# Editing a nanobody against a phosphopantetheine-binding protein

The target was a phosphopantetheine-binding protein from a Caulobacter species.

Target sequence: MSAQAMVKQDGGQDSVRRVLALVDAMLARKQRPAAAPDGDLREAGLSSLDTVNLMLAVEGEFDLFLPQDEMTPENFRSAEAIARLVERVA

Starting nanobody, numbered sequentially along the chain: QVQLQESGGGLVQPGGSLRLSCAASGFTSDRGSMRWYRQAPGEEREFVAFIVDWIGYTNYADSVKGRFTISRDNGKNTLYLQMNSLKPEDTAVYFCVARWSPGGESWGQGTQVTVSS

This is the structural model for those sequences.
């Protein structure tokens, strides 16, 4: 089996899109508009508690158990930052 | 302390249906995520379905899309997996998992599902 035959559709845009779906669902519950891919999520309206819940949702979406030391404000600043984290740990 | 207990497994014919339940205790309903995994003998554990109930978001492994439905009883601590159109390839021990914070997780003991003609 070759490594290329094992690679799924894992382009960065797919990860960003999937993260944005989670973020936008949370923002919709808060009656806020959809986030830009590089938009700061706290400025978009997500609280610290929302960030914890987003982390849990990301784990389920990507079938990951994120290391505790990767759960930093920097890694969760935007959907793109989260997507980069997901791709690095996946 | 979160404790999980699966039930509803059993022997079923191909094409049949089963509904798995996962009762959670020590876990309040408006936090965290829950999901189902399965593991066949000699195989790695495989993701099946995921739900984040506070936003109503679900996701499924490609192999079960359209056949399995994950749900949670609103305001309850029970997770469900409705499995329809079962195939021999679905034979596995099914586990539920709850996550409530970074580093916090609980796994159930598992319930056996056997699909055999």
């Amino acid at each position: 089996m070759s490594a290329q035959a094992m690679v799924k559709q894992d382009g960065g845009q797919d990860s960003v899109r999937r993260v944005l779906a989670l973020v936008d669902a949370m923002l919709a519950r808060k009656q806020r508009p959809a986030a830009a891919p590089d938009g700061d999520l706290r400025e978009a309206g997500l609280s610290s508690l929302d960030t914890v819940n987003l982390m849990l949702a990301v784990e389920g979406e990507f079938d990951l158990f994120l290391p505790q030391d990767e759960m930093t404000p920097e890694n969760f600043r935007s959907a793109e930052a989260i997507a980069r984290l997901v791709e690095r740990v996946a | 302390q979160v404790q999980l207990q699966e039930s509803g497994g059993g022997l079923v014919q191909p094409g049949g249906s089963l509904r798995l339940s996962c009762a959670a205790s020590g876990f309040t309903s408006d936090r965290g995520s829950m999901r189902w995994y399965r593991q066949a003998p000699g195989e790695e554990r495989e993701f099946v379905a995921f739900i984040v109930d506070w936003i109503g978001y679900t996701n499924y492994a490609d192999s079960v899309k359209g056949r399995f439905t994950i749900s949670r009883d609103n305001g309850k601590n029970t997770l469900y997996l409705q499995m329809n159109s079962l195939k021999p390839e679905d034979t596995a021990v099914y586990f539920c998992v709850a996550r409530w914070s970074p580093g916090g997780e609980s796994w159930g003991q598992g319930t056996q599902v056997t699909v055999s003609s």

All structures and binding outcomes described here were predicted by a model, and none was measured.

## The binding loops, from target Leu22 to Phe65

We began with the starting nanobody as the template, the design on which edits were made. The first edit, Y57L, replaced a CDR2 tyrosine that lay against target Leu22 and Glu61 and hydrogen-bonded to the glutamate. Computed binding went down sharply. The variant could not be placed reliably on the target, perhaps because leucine offered neither the ring nor the hydroxyl.

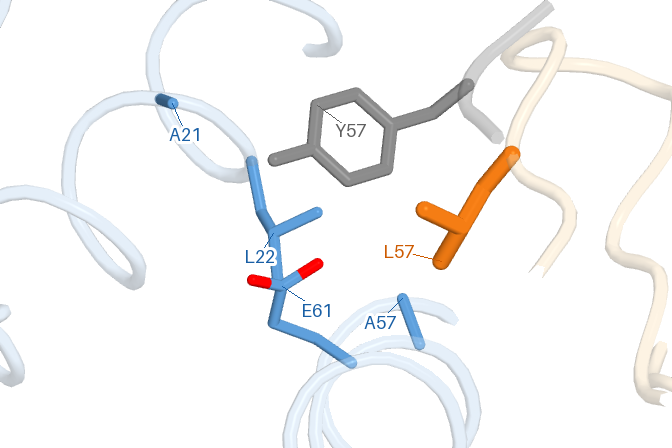
Y57L is shown with the old side chain in gray, the new one in orange, and target Ala21, Leu22, Ala57 and Glu61 in blue. These views use one predicted model apiece and draw its polar contacts as dashes; the text goes by what most predictions agree on, which may be fewer bonds.

Trial 2 moved to CDR1 with G32D, at a glycine that only grazed target Asn53 and Leu56. This was predicted to weaken binding. No dependable pose emerged, so we could only suspect that a charged side chain fitted poorly beside the target's leucine.

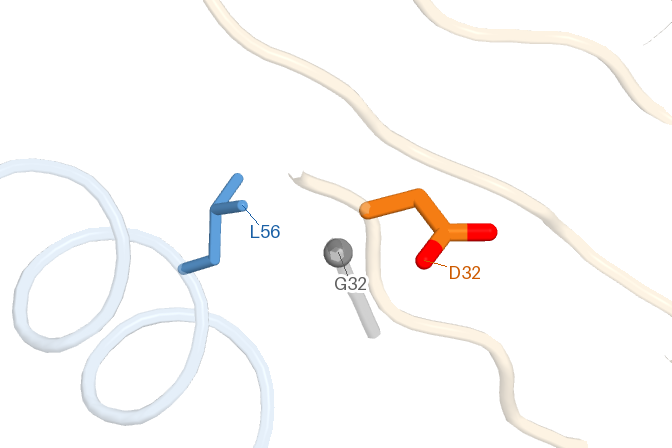
G32D is laid onto the template's pose, beside target Leu56.

In trial 3, Y57V put a small, branched side chain where the tyrosine had met target Leu22 and Glu61. Predicted binding fell steeply, and the pose became uncertain. Valine probably lacked the reach, and its side chain could not form the hydrogen bond.

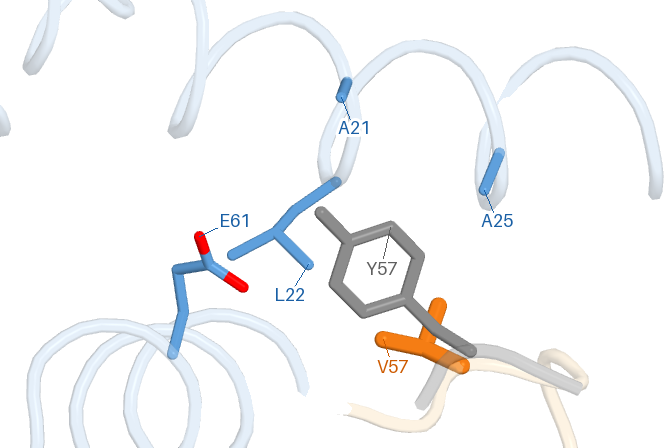
Y57V appears with target Ala21, Leu22, Ala25 and Glu61.

Next came R35N, at a CDR1 arginine that rested on target Phe65. The model predicted much weaker binding and settled on no clear arrangement. Asparagine, though polar, may have been too short or may have missed the positive charge.

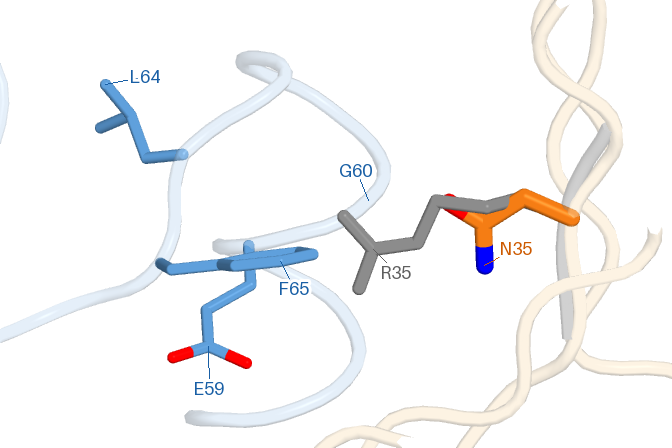
R35N is overlaid on the template's pose, near target Glu59, Gly60, Leu64 and Phe65.

Trial 5 combined two edits, Y57I+W100F. Binder Tyr57 had engaged target Leu22 and Glu61, while Trp100 in CDR3 had merely brushed target Leu56. Computed binding dropped a long way, leaving no trustworthy contacts to inspect. The earlier trials made the missing tyrosine a likely cause, though the effect of W100F could not be separated out.

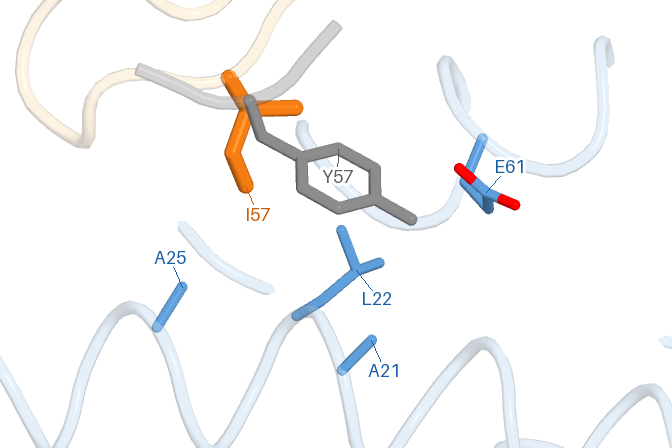
The Y57I edit of the pair is drawn with target Ala21, Leu22, Ala25 and Glu61.

R99W, in trial 6, replaced the CDR3 arginine that formed a salt bridge with target Glu59. It was predicted to weaken binding greatly, and the binder's position was left in doubt. A bulky, neutral ring presumably could not stand in for a flexible cation beside an acidic residue.

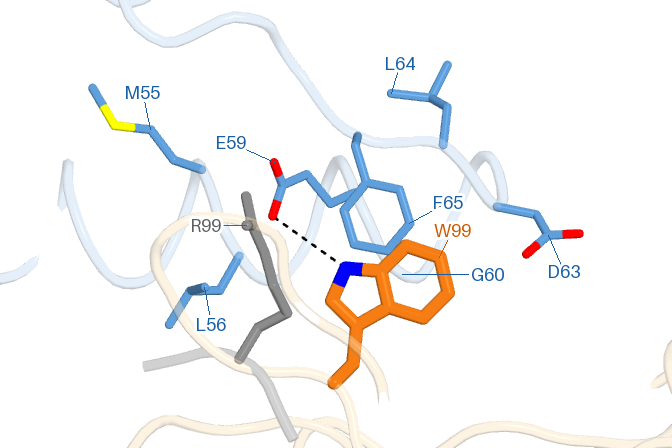
R99W is shown among target Met55, Leu56, Glu59, Gly60, Asp63, Leu64 and Phe65.

Trial 7 returned to the binder arginine lying on target Phe65, this time with R35Q. Computed binding went far down, with no reliable pose. Both amides had now fallen short, suggesting that the site needed arginine's full length, its charge, or both.

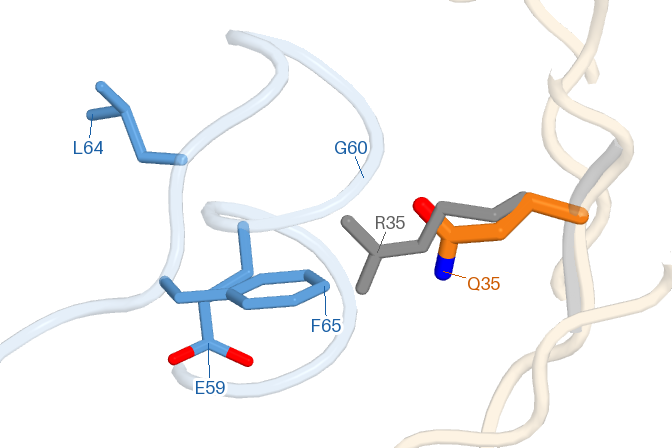
R35Q is superimposed on the template's pose, with target Glu59, Gly60, Leu64 and Phe65.

## CDR1 and CDR2 along the helix bearing target Leu56

Still on the starting template, S33T added a methyl group to a CDR1 serine that skimmed target Leu56. Computed binding went up sharply, and this variant became the template.

Binder Thr33 itself touched target Leu56, Ala57 and Gly60 only lightly, but the pose shifted. Binder Arg35 left target Phe65 and formed a salt bridge with target Asp63, binder Arg31 settled against target Asn53, and binder Asn59 hydrogen-bonded to target Glu61. Meanwhile, binder Tyr37 and Phe50 lost their packing against target Asp63 and Ala57, respectively. The benefit seemed to come from this reseating more than from the threonine's own contacts.

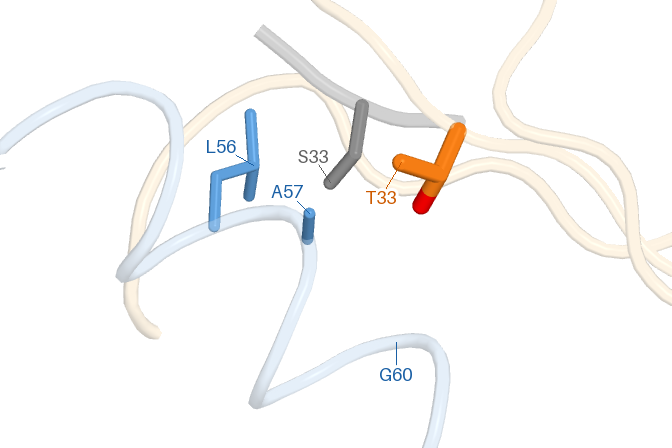
S33T appears beside target Leu56, Ala57 and Gly60.

Trial 9 made W54F in CDR2, where the tryptophan now lay against target Met26 and Asn53. Binding was predicted to weaken markedly. The phenylalanine kept target Asn53 but traded Met26 for Leu56, and binder Arg31, Ile55 and Tyr57 lost their packing on target Asn53, Ala25 and Glu61, respectively. The larger ring apparently helped hold its neighbors in place.

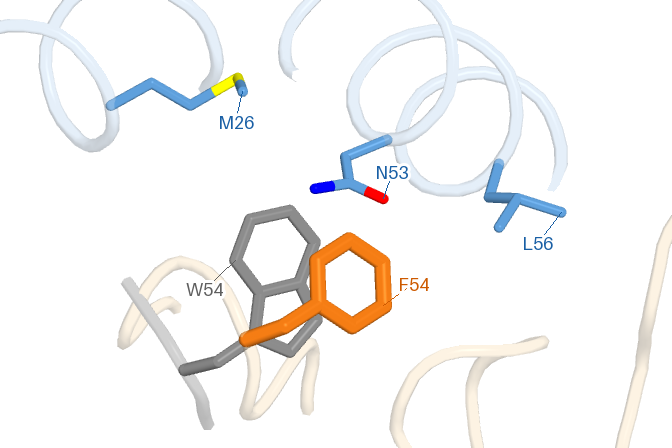
W54F is drawn with target Met26, Asn53 and Leu56.

V52I+W100L followed, changing a CDR2 valine that sat on target Ala57 and the CDR3 tryptophan at the edge of target Leu56. Computed binding went down. Both replacements kept those contacts, and binder Pro102 even gained one with target Met71, so the contacts did not explain the decline, and neither edit could be singled out.

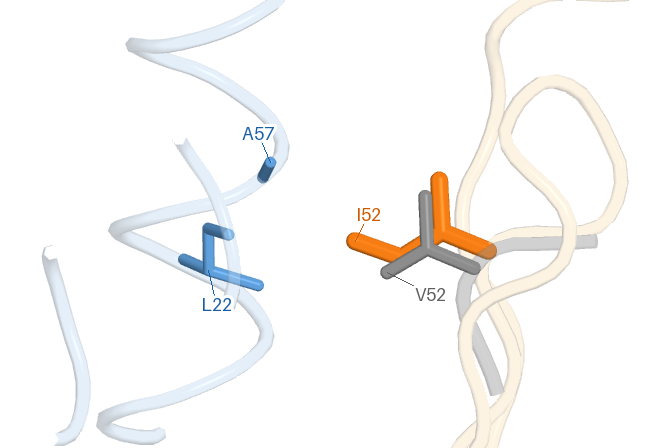
The V52I edit is shown near target Leu22 and Ala57.

In trial 11, Y57F removed just the hydroxyl from the binder tyrosine, which now packed against target Ala21, Leu22 and Glu61 and still hydrogen-bonded to the glutamate. The result was a large fall in computed binding. Phenylalanine preserved all the packing partners but lost the hydrogen bond, our clearest sign that the hydroxyl itself mattered.

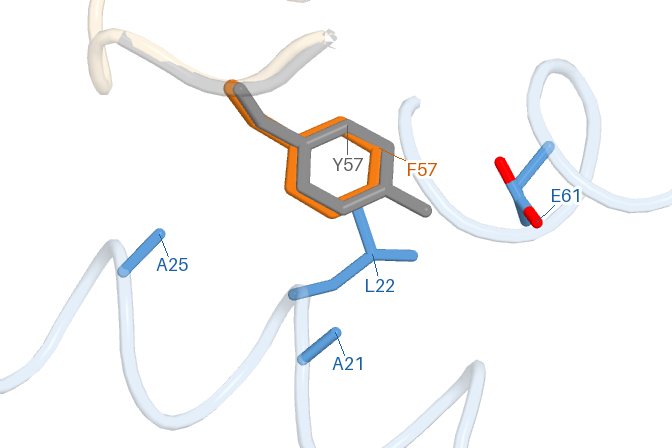
Y57F appears among target Ala21, Leu22, Ala25 and Glu61.

Trial 12 brought T33N, at the threonine loosely adjoining target Leu56, Ala57 and Gly60. The edit was predicted to strengthen binding and was carried into the template. Binder Asn33 hydrogen-bonded to the backbone of target Leu56. Binder Trp54 and Arg99 gained packing on target Arg29 and Glu59, respectively, while binder Val52 lost its hold on target Ala57. The longer amide probably helped by turning a loose approach into a specific bond.

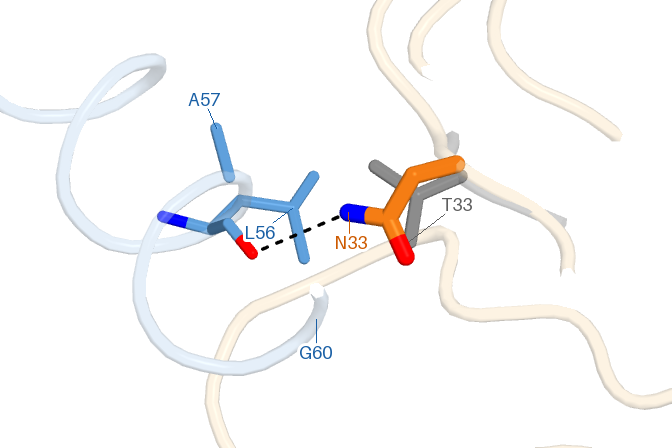
T33N is shown next to target Leu56, Ala57 and Gly60.

W54F was then tried on this new template, whose tryptophan lay against target Met26, Arg29 and Asn53, with a backbone hydrogen bond to that arginine. Computed binding fell heavily, and no convincing pose was found. Two templates now suggested that a single ring was too small here.

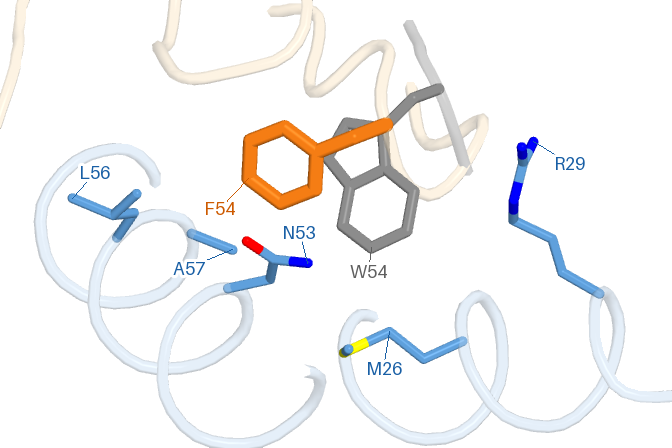
W54F is drawn among target Met26, Arg29, Asn53, Leu56 and Ala57.

Trial 14, F50W, enlarged a CDR2 ring that covered target Gly60 and Glu61. It was predicted to weaken binding severely, leaving the complex poorly defined. A glycine lets a ring approach a helix closely, and there may have been no room for a bigger one.

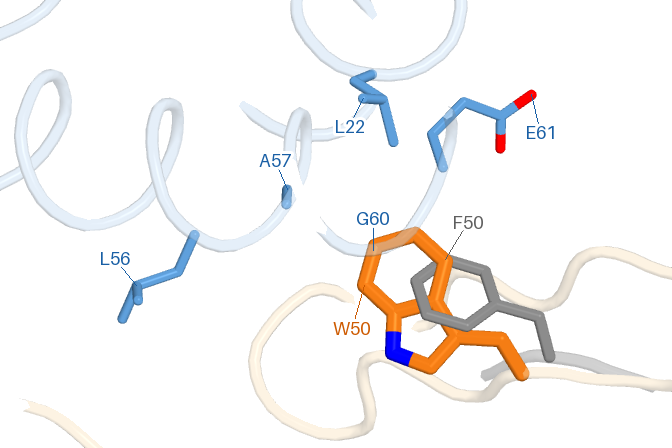
F50W appears with target Leu22, Leu56, Ala57, Gly60 and Glu61.

With D53S, trial 15 removed a negative charge from a CDR2 position that had no lasting contact with the target. Computed binding stayed about level, and the template was kept. The serine found no partner either, which probably explained the indifference.

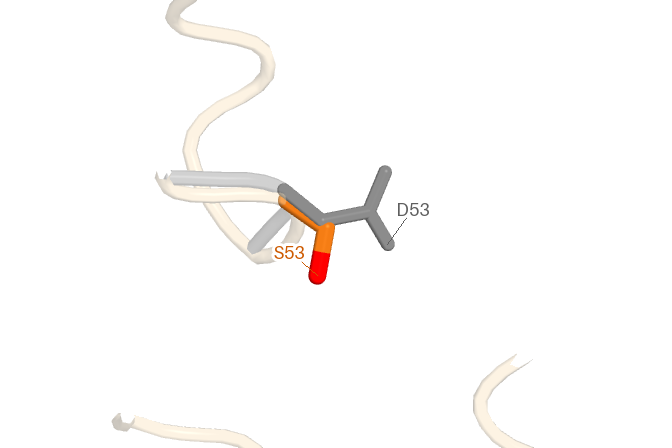
D53S is shown with no target residue close enough to be drawn.

## The hydrophobic patch at target Met71 and the acidic stretch nearby

Trial 16 made S101K+P102L in CDR3. The serine had only glanced off target Leu56, while the proline had packed against it. Computed binding went up, and both edits entered the template.

Binder Lys101 remained peripheral, but Leu102 spread across target Met55, Leu56 and Met71. Binder Arg35 also gained a hydrogen bond to the backbone of target Glu61. Fuller coverage of the hydrophobic patch was a plausible reason, although neither edit was tested alone.

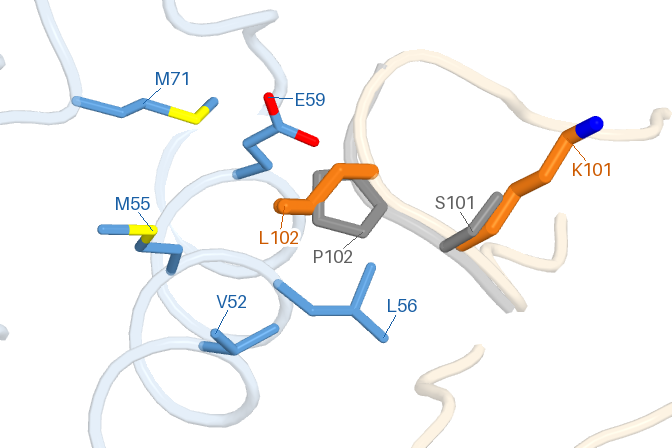
S101K+P102L is drawn with target Val52, Met55, Leu56, Glu59 and Met71.

Next was R35Y+Y57I. By now binder Arg35 hydrogen-bonded to the backbone of target Gly60 and Glu61 and lay against Asp63 in a salt bridge. Binder Tyr57 retained its packing on target Ala21, Leu22 and Glu61 and its bond to the glutamate. Predicted binding went down drastically, with no credible pose. Both positions had resisted earlier replacements, so either loss could have been enough.

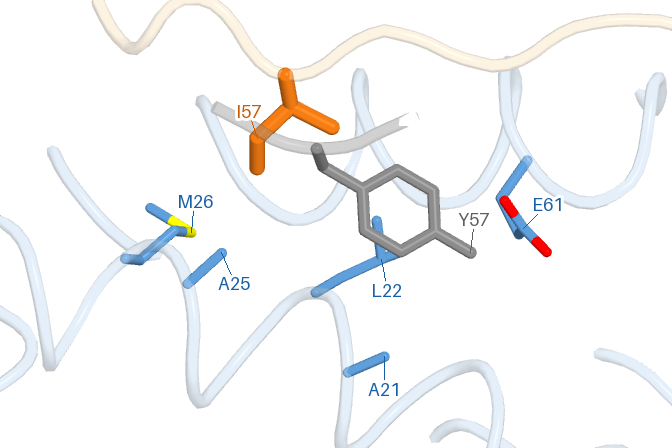
The Y57I edit appears beside target Ala21, Leu22, Ala25, Met26 and Glu61.

Trial 18 made R99K+L102P. Binder Arg99 had hydrogen-bonded to the backbone of target Glu59 and Leu64, packed along Glu59, Gly60, Asp63 and Phe65, and formed a salt bridge with Asp63. Binder Leu102 had covered target Met55, Leu56 and Met71. Together the edits were predicted to weaken binding greatly, and the template stood.

The lysine kept the salt bridge and the contact with target Phe65 but made neither backbone bond. The proline left the patch for target Phe65, and binder Trp54 lost its packing on target Arg29. Charge alone may not have replaced arginine's branched hydrogen-bonding group, though the missing leucine could also have contributed.

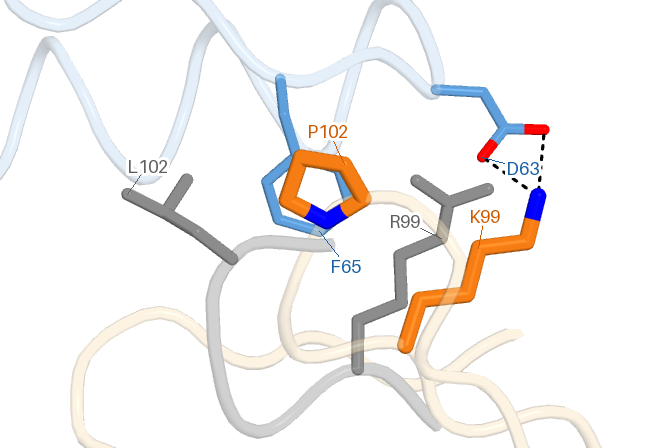
R99K+L102P is shown with target Asp63 and Phe65, the old binder laid onto the new pose.

## The interface as a whole

The best design came from trial 16. It carried S33N+S101K+P102L, and its computed binding was far above that of the starting nanobody.

Final sequence: QVQLQESGGGLVQPGGSLRLSCAASGFTSDRGNMRWYRQAPGEEREFVAFIVDWIGYTNYADSVKGRFTISRDNGKNTLYLQMNSLKPEDTAVYFCVARWKLGGESWGQGTQVTVSS

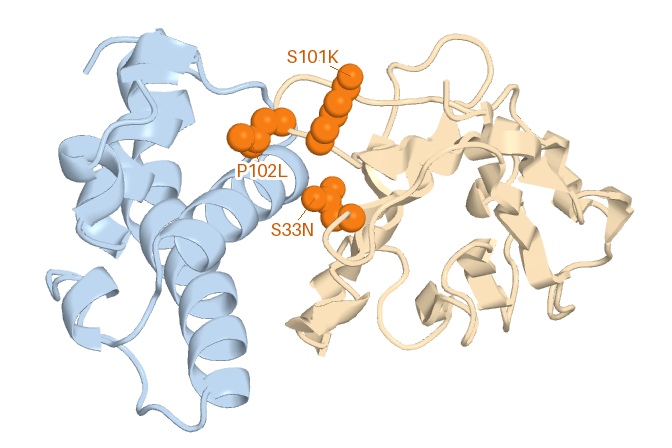
The whole final complex has the target in pale blue, the binder in pale orange, and the side chains that differ from the start as orange spheres.

So what did this target want from a binder? Along the target's acidic stretch from Glu59 to Asp63, the predictions favored hydrogen-bond donors and positive charge. Binder Arg35 and Arg99 each combined a salt bridge to target Asp63 with bonds to the target's backbone. Binder Tyr57 supplied a ring for target Ala21 and Leu22 and a hydroxyl for Glu61.

Around that polar center, the predictions favored closely matched shapes on the binder. These were asparagine at position 33 to reach the backbone of target Leu56, phenylalanine at 50 over target Gly60, and tryptophan at 54 against target Met26, Arg29 and Asn53. Binder Leu102, introduced together with Lys101, suited the hydrophobic patch.

The predictions argued against shortening binder Arg35 to a neutral amide, putting tryptophan in place of Arg99, removing the hydroxyl or ring of Tyr57, shrinking Trp54, enlarging Phe50, or replacing Gly32 with aspartate. Even swaps between similar aromatic residues carried large predicted costs, while the gains came from changes to small binder residues bordering target Leu56.